# Fitting a minibinder to a bacterial thioredoxin domain

How can one small protein complement a surface that mixes acidic loops, exposed hydrophobic side chains and scattered positive charges? Charged groups need partners to replace the water they lose, while nonpolar groups need a close fit. That is the problem a bacterial thioredoxin domain protein poses for this 71-residue minibinder. All structures and shifts in binding described here come from computation, not experiment.

Target sequence: MDELKGAAGADEVCVAVLCAAWCRTCDAYAPVLDAVAAEFPGLARRWIDIEDEADLVGDLDVETFPTVLVFDRAAVRFCGPLTPQPETLRRVLRAALDDPRPARALAPEVAELAGRLRDEVFA

Starting binder: QLDRYRPATVRVTIDGREEERTIRYYVDPTEPNPRVVGYEFFESGRYYVVRLAVQLNAGIEYSHHAIRRPR

Each mutant is compared with the parent sequence, meaning the best design up to that point.

## D3F/G45R

Binder Asp3 has no steady contact, and Gly45, also in a loop, only grazes target Glu51. Does D3F/G45R confer improved recognition of the target?

Result: Yes, predicted recognition improves, and this mutant becomes the parent sequence. Phe3 rests on target Pro81 and Thr83, while Arg45 forms salt bridges with target Glu51 and Asp52 and hydrogen-bonds to the Glu51 backbone. Nonpolar packing and charge pairing may both help, although the whole binder also shifts position.

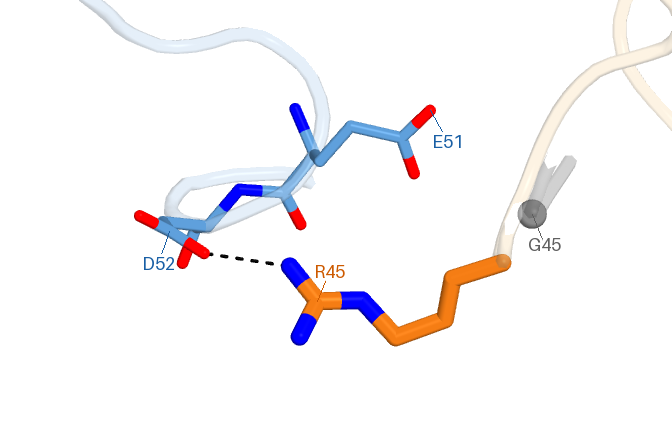
G45R beside target Glu51 and Asp52, with the old side chain gray, the new one orange and target residues blue. Only one of the repeated predictions is pictured each time, with dashes for its possible hydrogen bonds; the text follows the consensus of the predictions, so the two can differ.

## Y47R/R68L

In binder strand 4, Tyr47 lies against target Ile50 and Glu51; in strand 5, Arg68 pairs with target Asp59 and Asp61. Suppose someone swaps in Y47R/R68L. Is that an upgrade for binding?

Result: No, a large predicted downgrade, so the parent sequence stays. The mutant cannot be placed reliably on the target. Lost aromatic packing, lost charge pairing or both could be responsible.

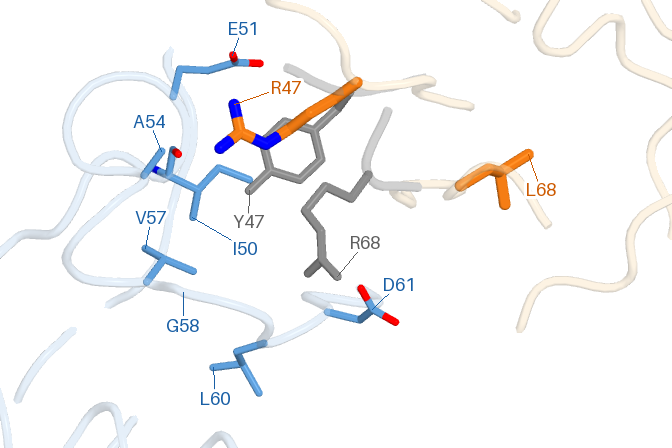
Y47R/R68L overlaid on the parent's pose, near target Ile50, Glu51, Gly58 and Asp61.

## R51K

Binder Arg51, in strand 4, holds no steady contact with the target. Would the R51K mutant outcompete the parent sequence?

Result: Yes, it is predicted to, and the change is kept. Lys51 has no steady partner either, so its own contacts do not explain the gain. Elsewhere, binder Tyr47 and Ala66 gain hydrogen bonds to the backbones of target Ile50 and Val62, respectively, and binder Ile67 meets target Asp61, suggesting an indirect effect.

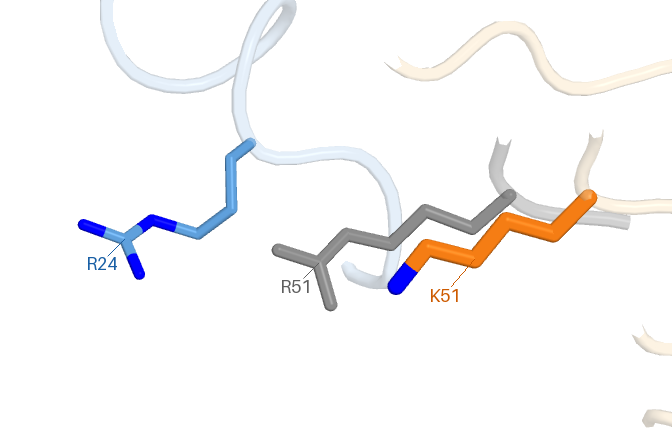
R51K shown with target Arg24.

## H64Q

His64, in binder strand 5, nestles against target Trp22, Cys23 and Phe65. Does H64Q rate as positive, negative or null for affinity?

Result: Strongly negative, by prediction, and the change is dropped. Gln64 only brushes this patch, and binder Phe42 loses touch with target Trp22. A flexible amide probably covers this surface less well than a flat ring.

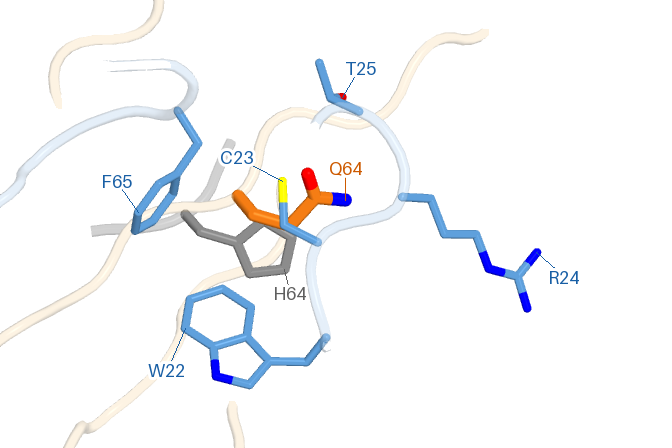
H64Q among target Trp22, Cys23, Arg24, Thr25 and Phe65.

## H65Y

Next along strand 5, binder His65 touches target Glu63 and hydrogen-bonds to its backbone. What is the binding outcome of H65Y?

Result: A predicted reduction, so His65 stays. Tyr65 still touches target Glu63 but lacks the hydrogen bond, and binder Ile67 loses contact with target Asp61. The longer tyrosine likely cannot put a donor where histidine does.

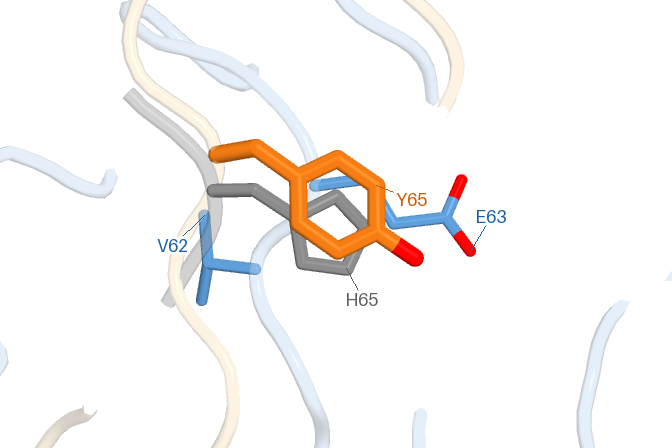
H65Y next to target Val62 and Glu63.

## R24Y/I67V

Binder Arg24, in strand 2, forms a salt bridge with target Glu63, and Ile67, in strand 5, leans on target Asp61. Relative to the parent sequence, is R24Y/I67V a tighter or a looser binder?

Result: Much looser, as modelled, and the pair is set aside. Neither new side chain keeps a steady contact. Removing the charge and shortening the aliphatic side chain may each cost something, but their shares cannot be separated.

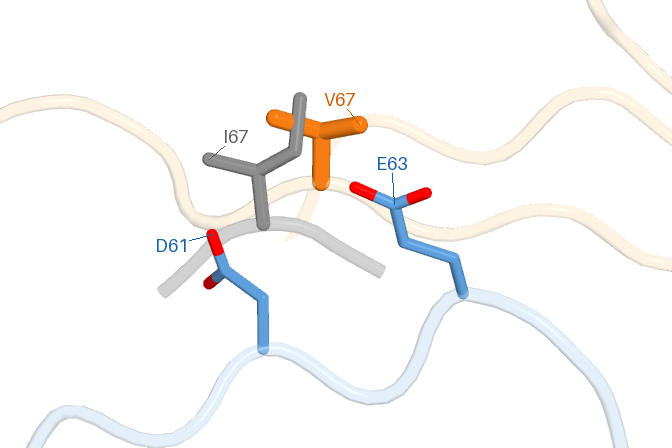
I67V near target Asp61 and Glu63.

## R45S/I67N

The binder's loop residue Arg45 lies along target Glu51 and pairs with Asp52, while binder Ile67 touches target Asp61. Does R45S/I67N improve recognition?

Result: No, predicted recognition worsens sharply, and the parent sequence stands. No dependable bound arrangement emerges. Serine cannot supply a salt bridge and asparagine lacks isoleucine's nonpolar bulk, so either change may contribute.

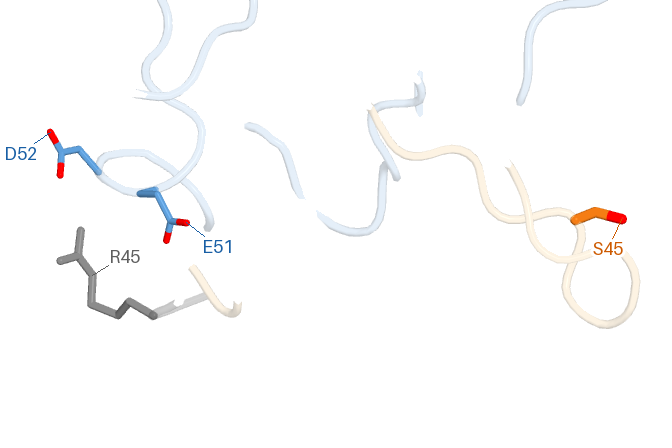
R45S superimposed on the parent's pose, beside target Glu51 and Asp52.

## L2F/R45V

Leu2, in the binder's N-terminal loop, has no steady partner, whereas Arg45 engages target Glu51 and Asp52. Would swapping in L2F/R45V be an upgrade?

Result: No, a steep computed downgrade, and neither change is kept. The mutant's position on the target is uncertain. Losing the positive charge beside an acidic loop is a plausible cause, though the bulkier Phe2 may share the blame.

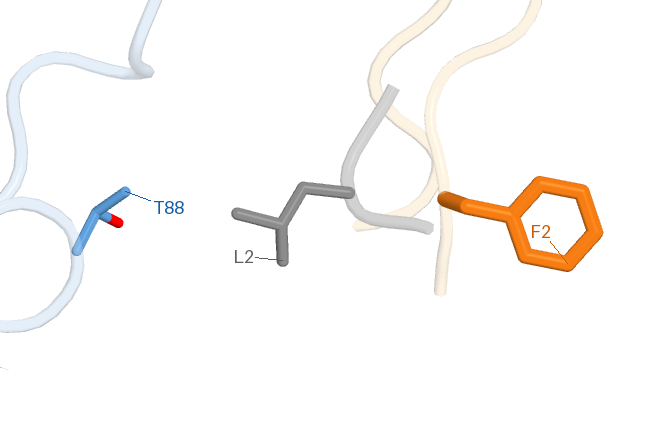
L2F laid onto the parent's pose, near target Thr88.

## L2D/Y26I

Binder Leu2 still lacks a steady contact. Tyr26, in strand 2, hydrogen-bonds to target Glu63 and touches Thr64 and Pro81. Would L2D/Y26I outcompete the parent sequence?

Result: Yes, plausibly it would, according to the prediction, and both changes carry forward. Asp2 touches target Thr88 and forms a salt bridge with Arg91. Ile26 settles on target Pro81, Leu82 and Thr83, a largely nonpolar stretch that likely suits a branched hydrocarbon. Either change could supply the gain.

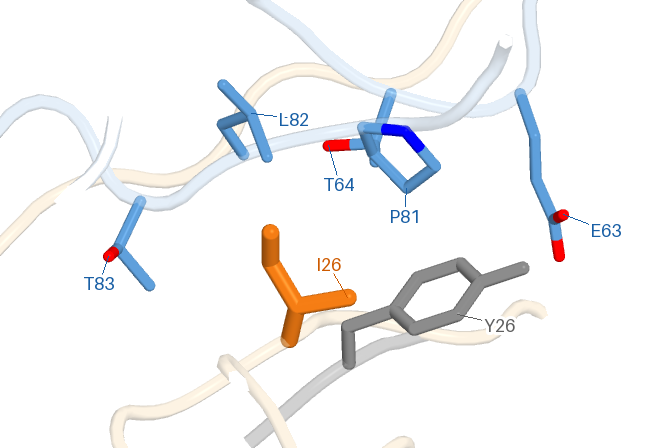
Y26I with target Glu63, Thr64, Pro81, Leu82 and Thr83.

## R24Y/R45G

Binder Arg24 pairs with target Glu63, and binder Arg45 with target Glu51 and Asp52. Is R24Y/R45G positive, negative or null for affinity?

Result: Negative, most likely, and by a wide computed margin, so the parent sequence remains. The mutant finds no well-defined placement. Withdrawing positive charge from separate acidic patches at once may be too costly, and glycine may also loosen its loop.

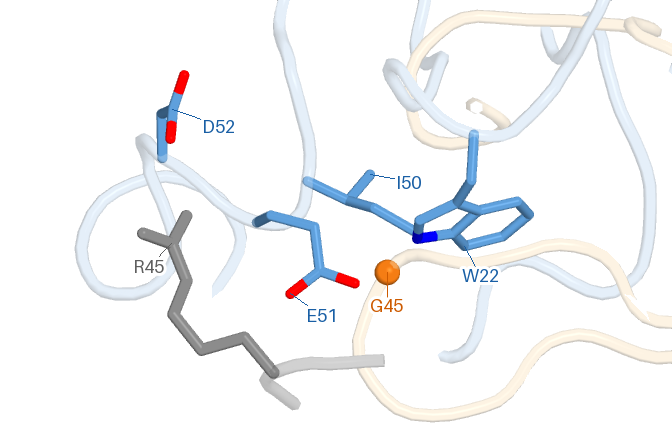
R45G overlaid on the parent's pose, with target Trp22, Ile50, Glu51 and Asp52.

## R24Y/H64Y

Binder Arg24 bridges to target Glu63. Binder His64 rests on target Trp22 and Cys23, with a backbone hydrogen bond to target Thr64. What is the binding outcome of R24Y/H64Y?

Result: A predicted improvement, giving a new parent sequence. Tyr64 spreads across target Trp22, Cys23 and Arg24, while binder Tyr24 only skims target Thr64. Binder His65 moves its hydrogen bond from target Glu63 to Thr64. The larger ring at position 64 may outweigh the lost salt bridge, but neither change is tested alone.

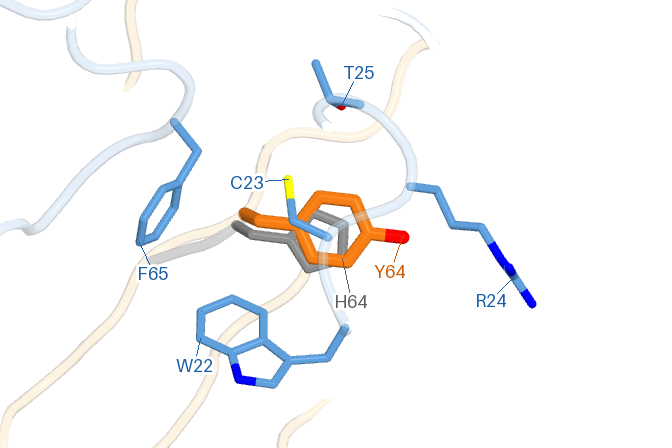
H64Y against target Trp22, Cys23, Arg24, Thr25 and Phe65.

## F3D/Y64D

Binder Phe3 now touches target Leu82, Thr83 and Thr88, and binder Tyr64 covers target Trp22, Cys23 and Arg24. Is F3D/Y64D tighter or looser than the parent sequence?

Result: Far looser, by prediction, so both rings stay. Asp3 has no steady contact. Asp64 still touches target Trp22 and Cys23 and hydrogen-bonds to the backbone of target Arg24. That bond probably cannot repay the lost aromatic surface and the cost of stripping water from a carboxylate.

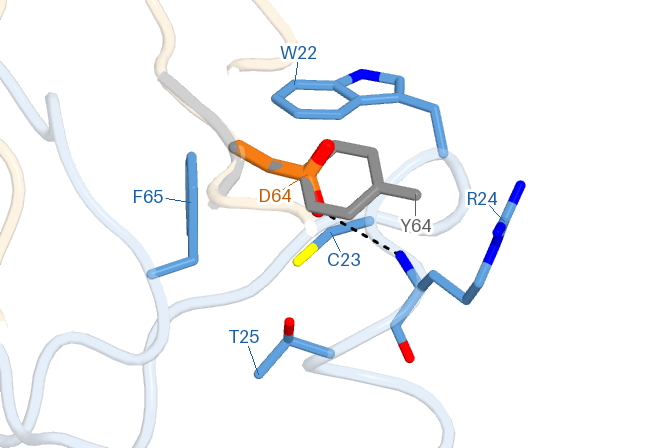
Y64D facing target Trp22, Cys23, Arg24, Thr25 and Phe65.

## D2L/Y24R

Binder Asp2 pairs with target Arg91, and binder Tyr24 scarcely reaches target Thr64. Does D2L/Y24R confer improved recognition?

Result: Yes, computed recognition improves, and both reversions join the parent sequence. Leu2 now lies against target Phe78 and Val92, and binder Arg24 regains its salt bridge with target Glu63. Together these appear to outweigh the lost pairing with Arg91. Leu2 lacks such contacts in earlier parents, so its role seems to depend on the rest of the interface.

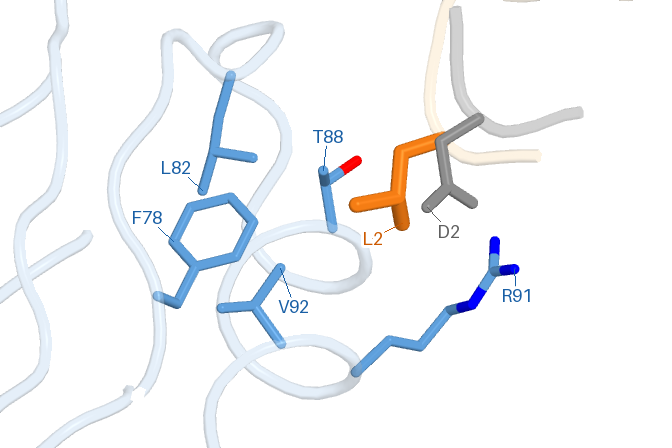
D2L near target Phe78, Leu82, Thr88, Arg91 and Val92.

## I26Y/A66H

Binder Ile26 sits on target Pro81, Leu82 and Thr83, and Ala66, in strand 5, meets target Phe65. Suppose I26Y/A66H goes in. Is that an upgrade?

Result: No, a large expected downgrade, and the pair is discarded. Tyr26 touches target Thr64 and Pro81 but leaves Leu82 and Thr83. His66 reaches target Trp22, Ile50, Val62 and Phe65, yet binder Leu2, Tyr47 and Arg68 each give up some contact. Extra bulk at either changed position may disturb the fit elsewhere.

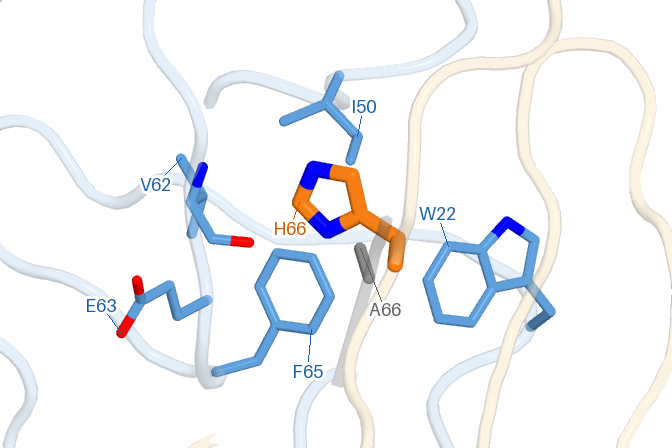
A66H amid target Trp22, Ile50, Val62, Glu63 and Phe65.

## Y64Q/R68V

Binder Tyr64 spans target Trp22 through Thr25. Binder Arg68 pairs with target Asp61 and hydrogen-bonds to the backbones of Asp59 and Leu60. Would Y64Q/R68V outcompete the parent sequence?

Result: No, it is predicted to lose and is not kept. Gln64 touches target Trp22, Cys23 and Phe65 but leaves Arg24 and Thr25. Val68 touches target Asp59 and bonds to Asp61 through its own backbone, with no salt bridge. The missing ring and missing charge may both matter.

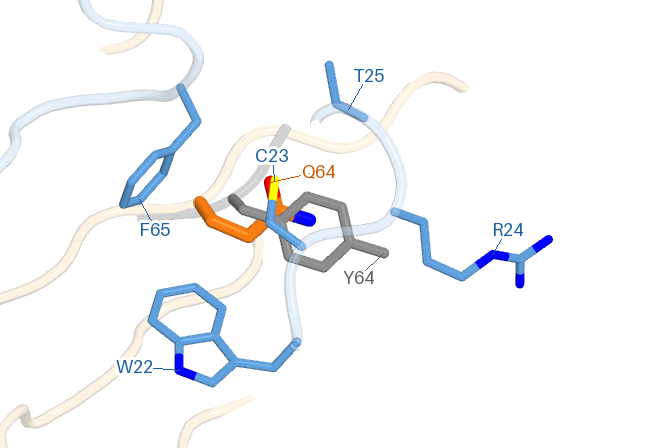
Y64Q beside target Trp22, Cys23, Arg24, Thr25 and Phe65.

## Y5V/R68K

Tyr5, in binder strand 1, lightly brushes target Glu63 and Pro81, while binder Arg68 engages target Asp59 through Asp61. Does Y5V/R68K rate as positive, negative or null?

Result: Null, most likely; predicted affinity is about the same, and the parent sequence stays. Val5 has no steady contact. Lys68 lacks the salt bridge but hydrogen-bonds to the backbones of target Gly58, Asp59 and Leu60. Tyr5 may contribute little and lysine may stand in for arginine, though opposing effects could also cancel.

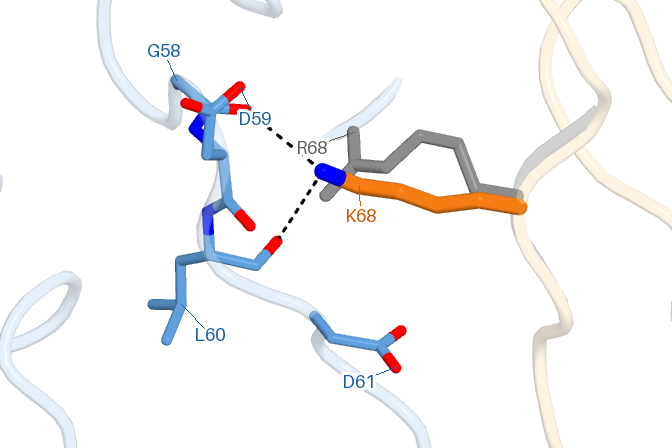
R68K alongside target Gly58, Asp59, Leu60 and Asp61.

## What this target wants from a binder

The best design is the one reached with D2L/Y24R. It differs from the start by D3F/Y26I/G45R/R51K/H64Y and is predicted to bind far better.

Final sequence: QLFRYRPATVRVTIDGREEERTIRYIVDPTEPNPRVVGYEFFESRRYYVVKLAVQLNAGIEYSYHAIRRPR

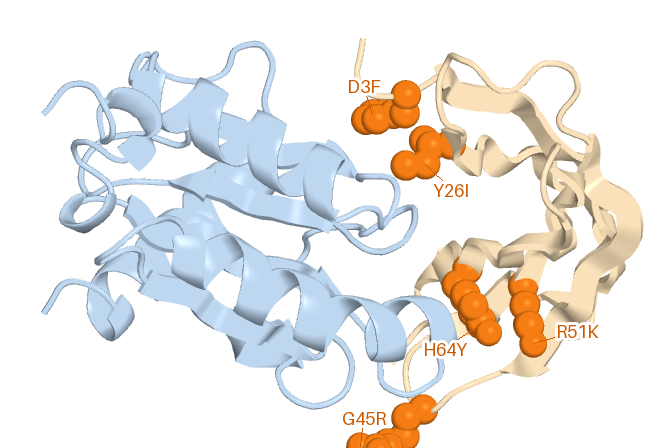
The final complex, with the target pale blue, the binder pale orange and side chains that differ from the start as orange spheres.

The predictions favor a ring at binder position 64, tyrosine in the best design, over target Trp22 and Cys23. Binder Phe42, Tyr47 and Val49 also surround Trp22, and the small Ala66 meets target Phe65. Nonpolar side chains at binder positions 2, 3 and 26 cover target Phe78, Val92 and Pro81 through Thr83.

For the acidic loops, the predictions favor positive partners: binder Arg45 at target Glu51 and Asp52, binder Arg24 at target Glu63, and arginine or perhaps lysine at binder position 68 beside target Asp59 through Asp61. They also prefer lysine to arginine at binder position 51, for no clear reason.

Single changes argue against glutamine at binder position 64 and tyrosine at 65. Paired changes suggest, less directly, avoiding aspartate at 3 and 64, uncharged residues at 45 and 68, added bulk at 26 and 66, and the loss of Tyr47 or Ile67.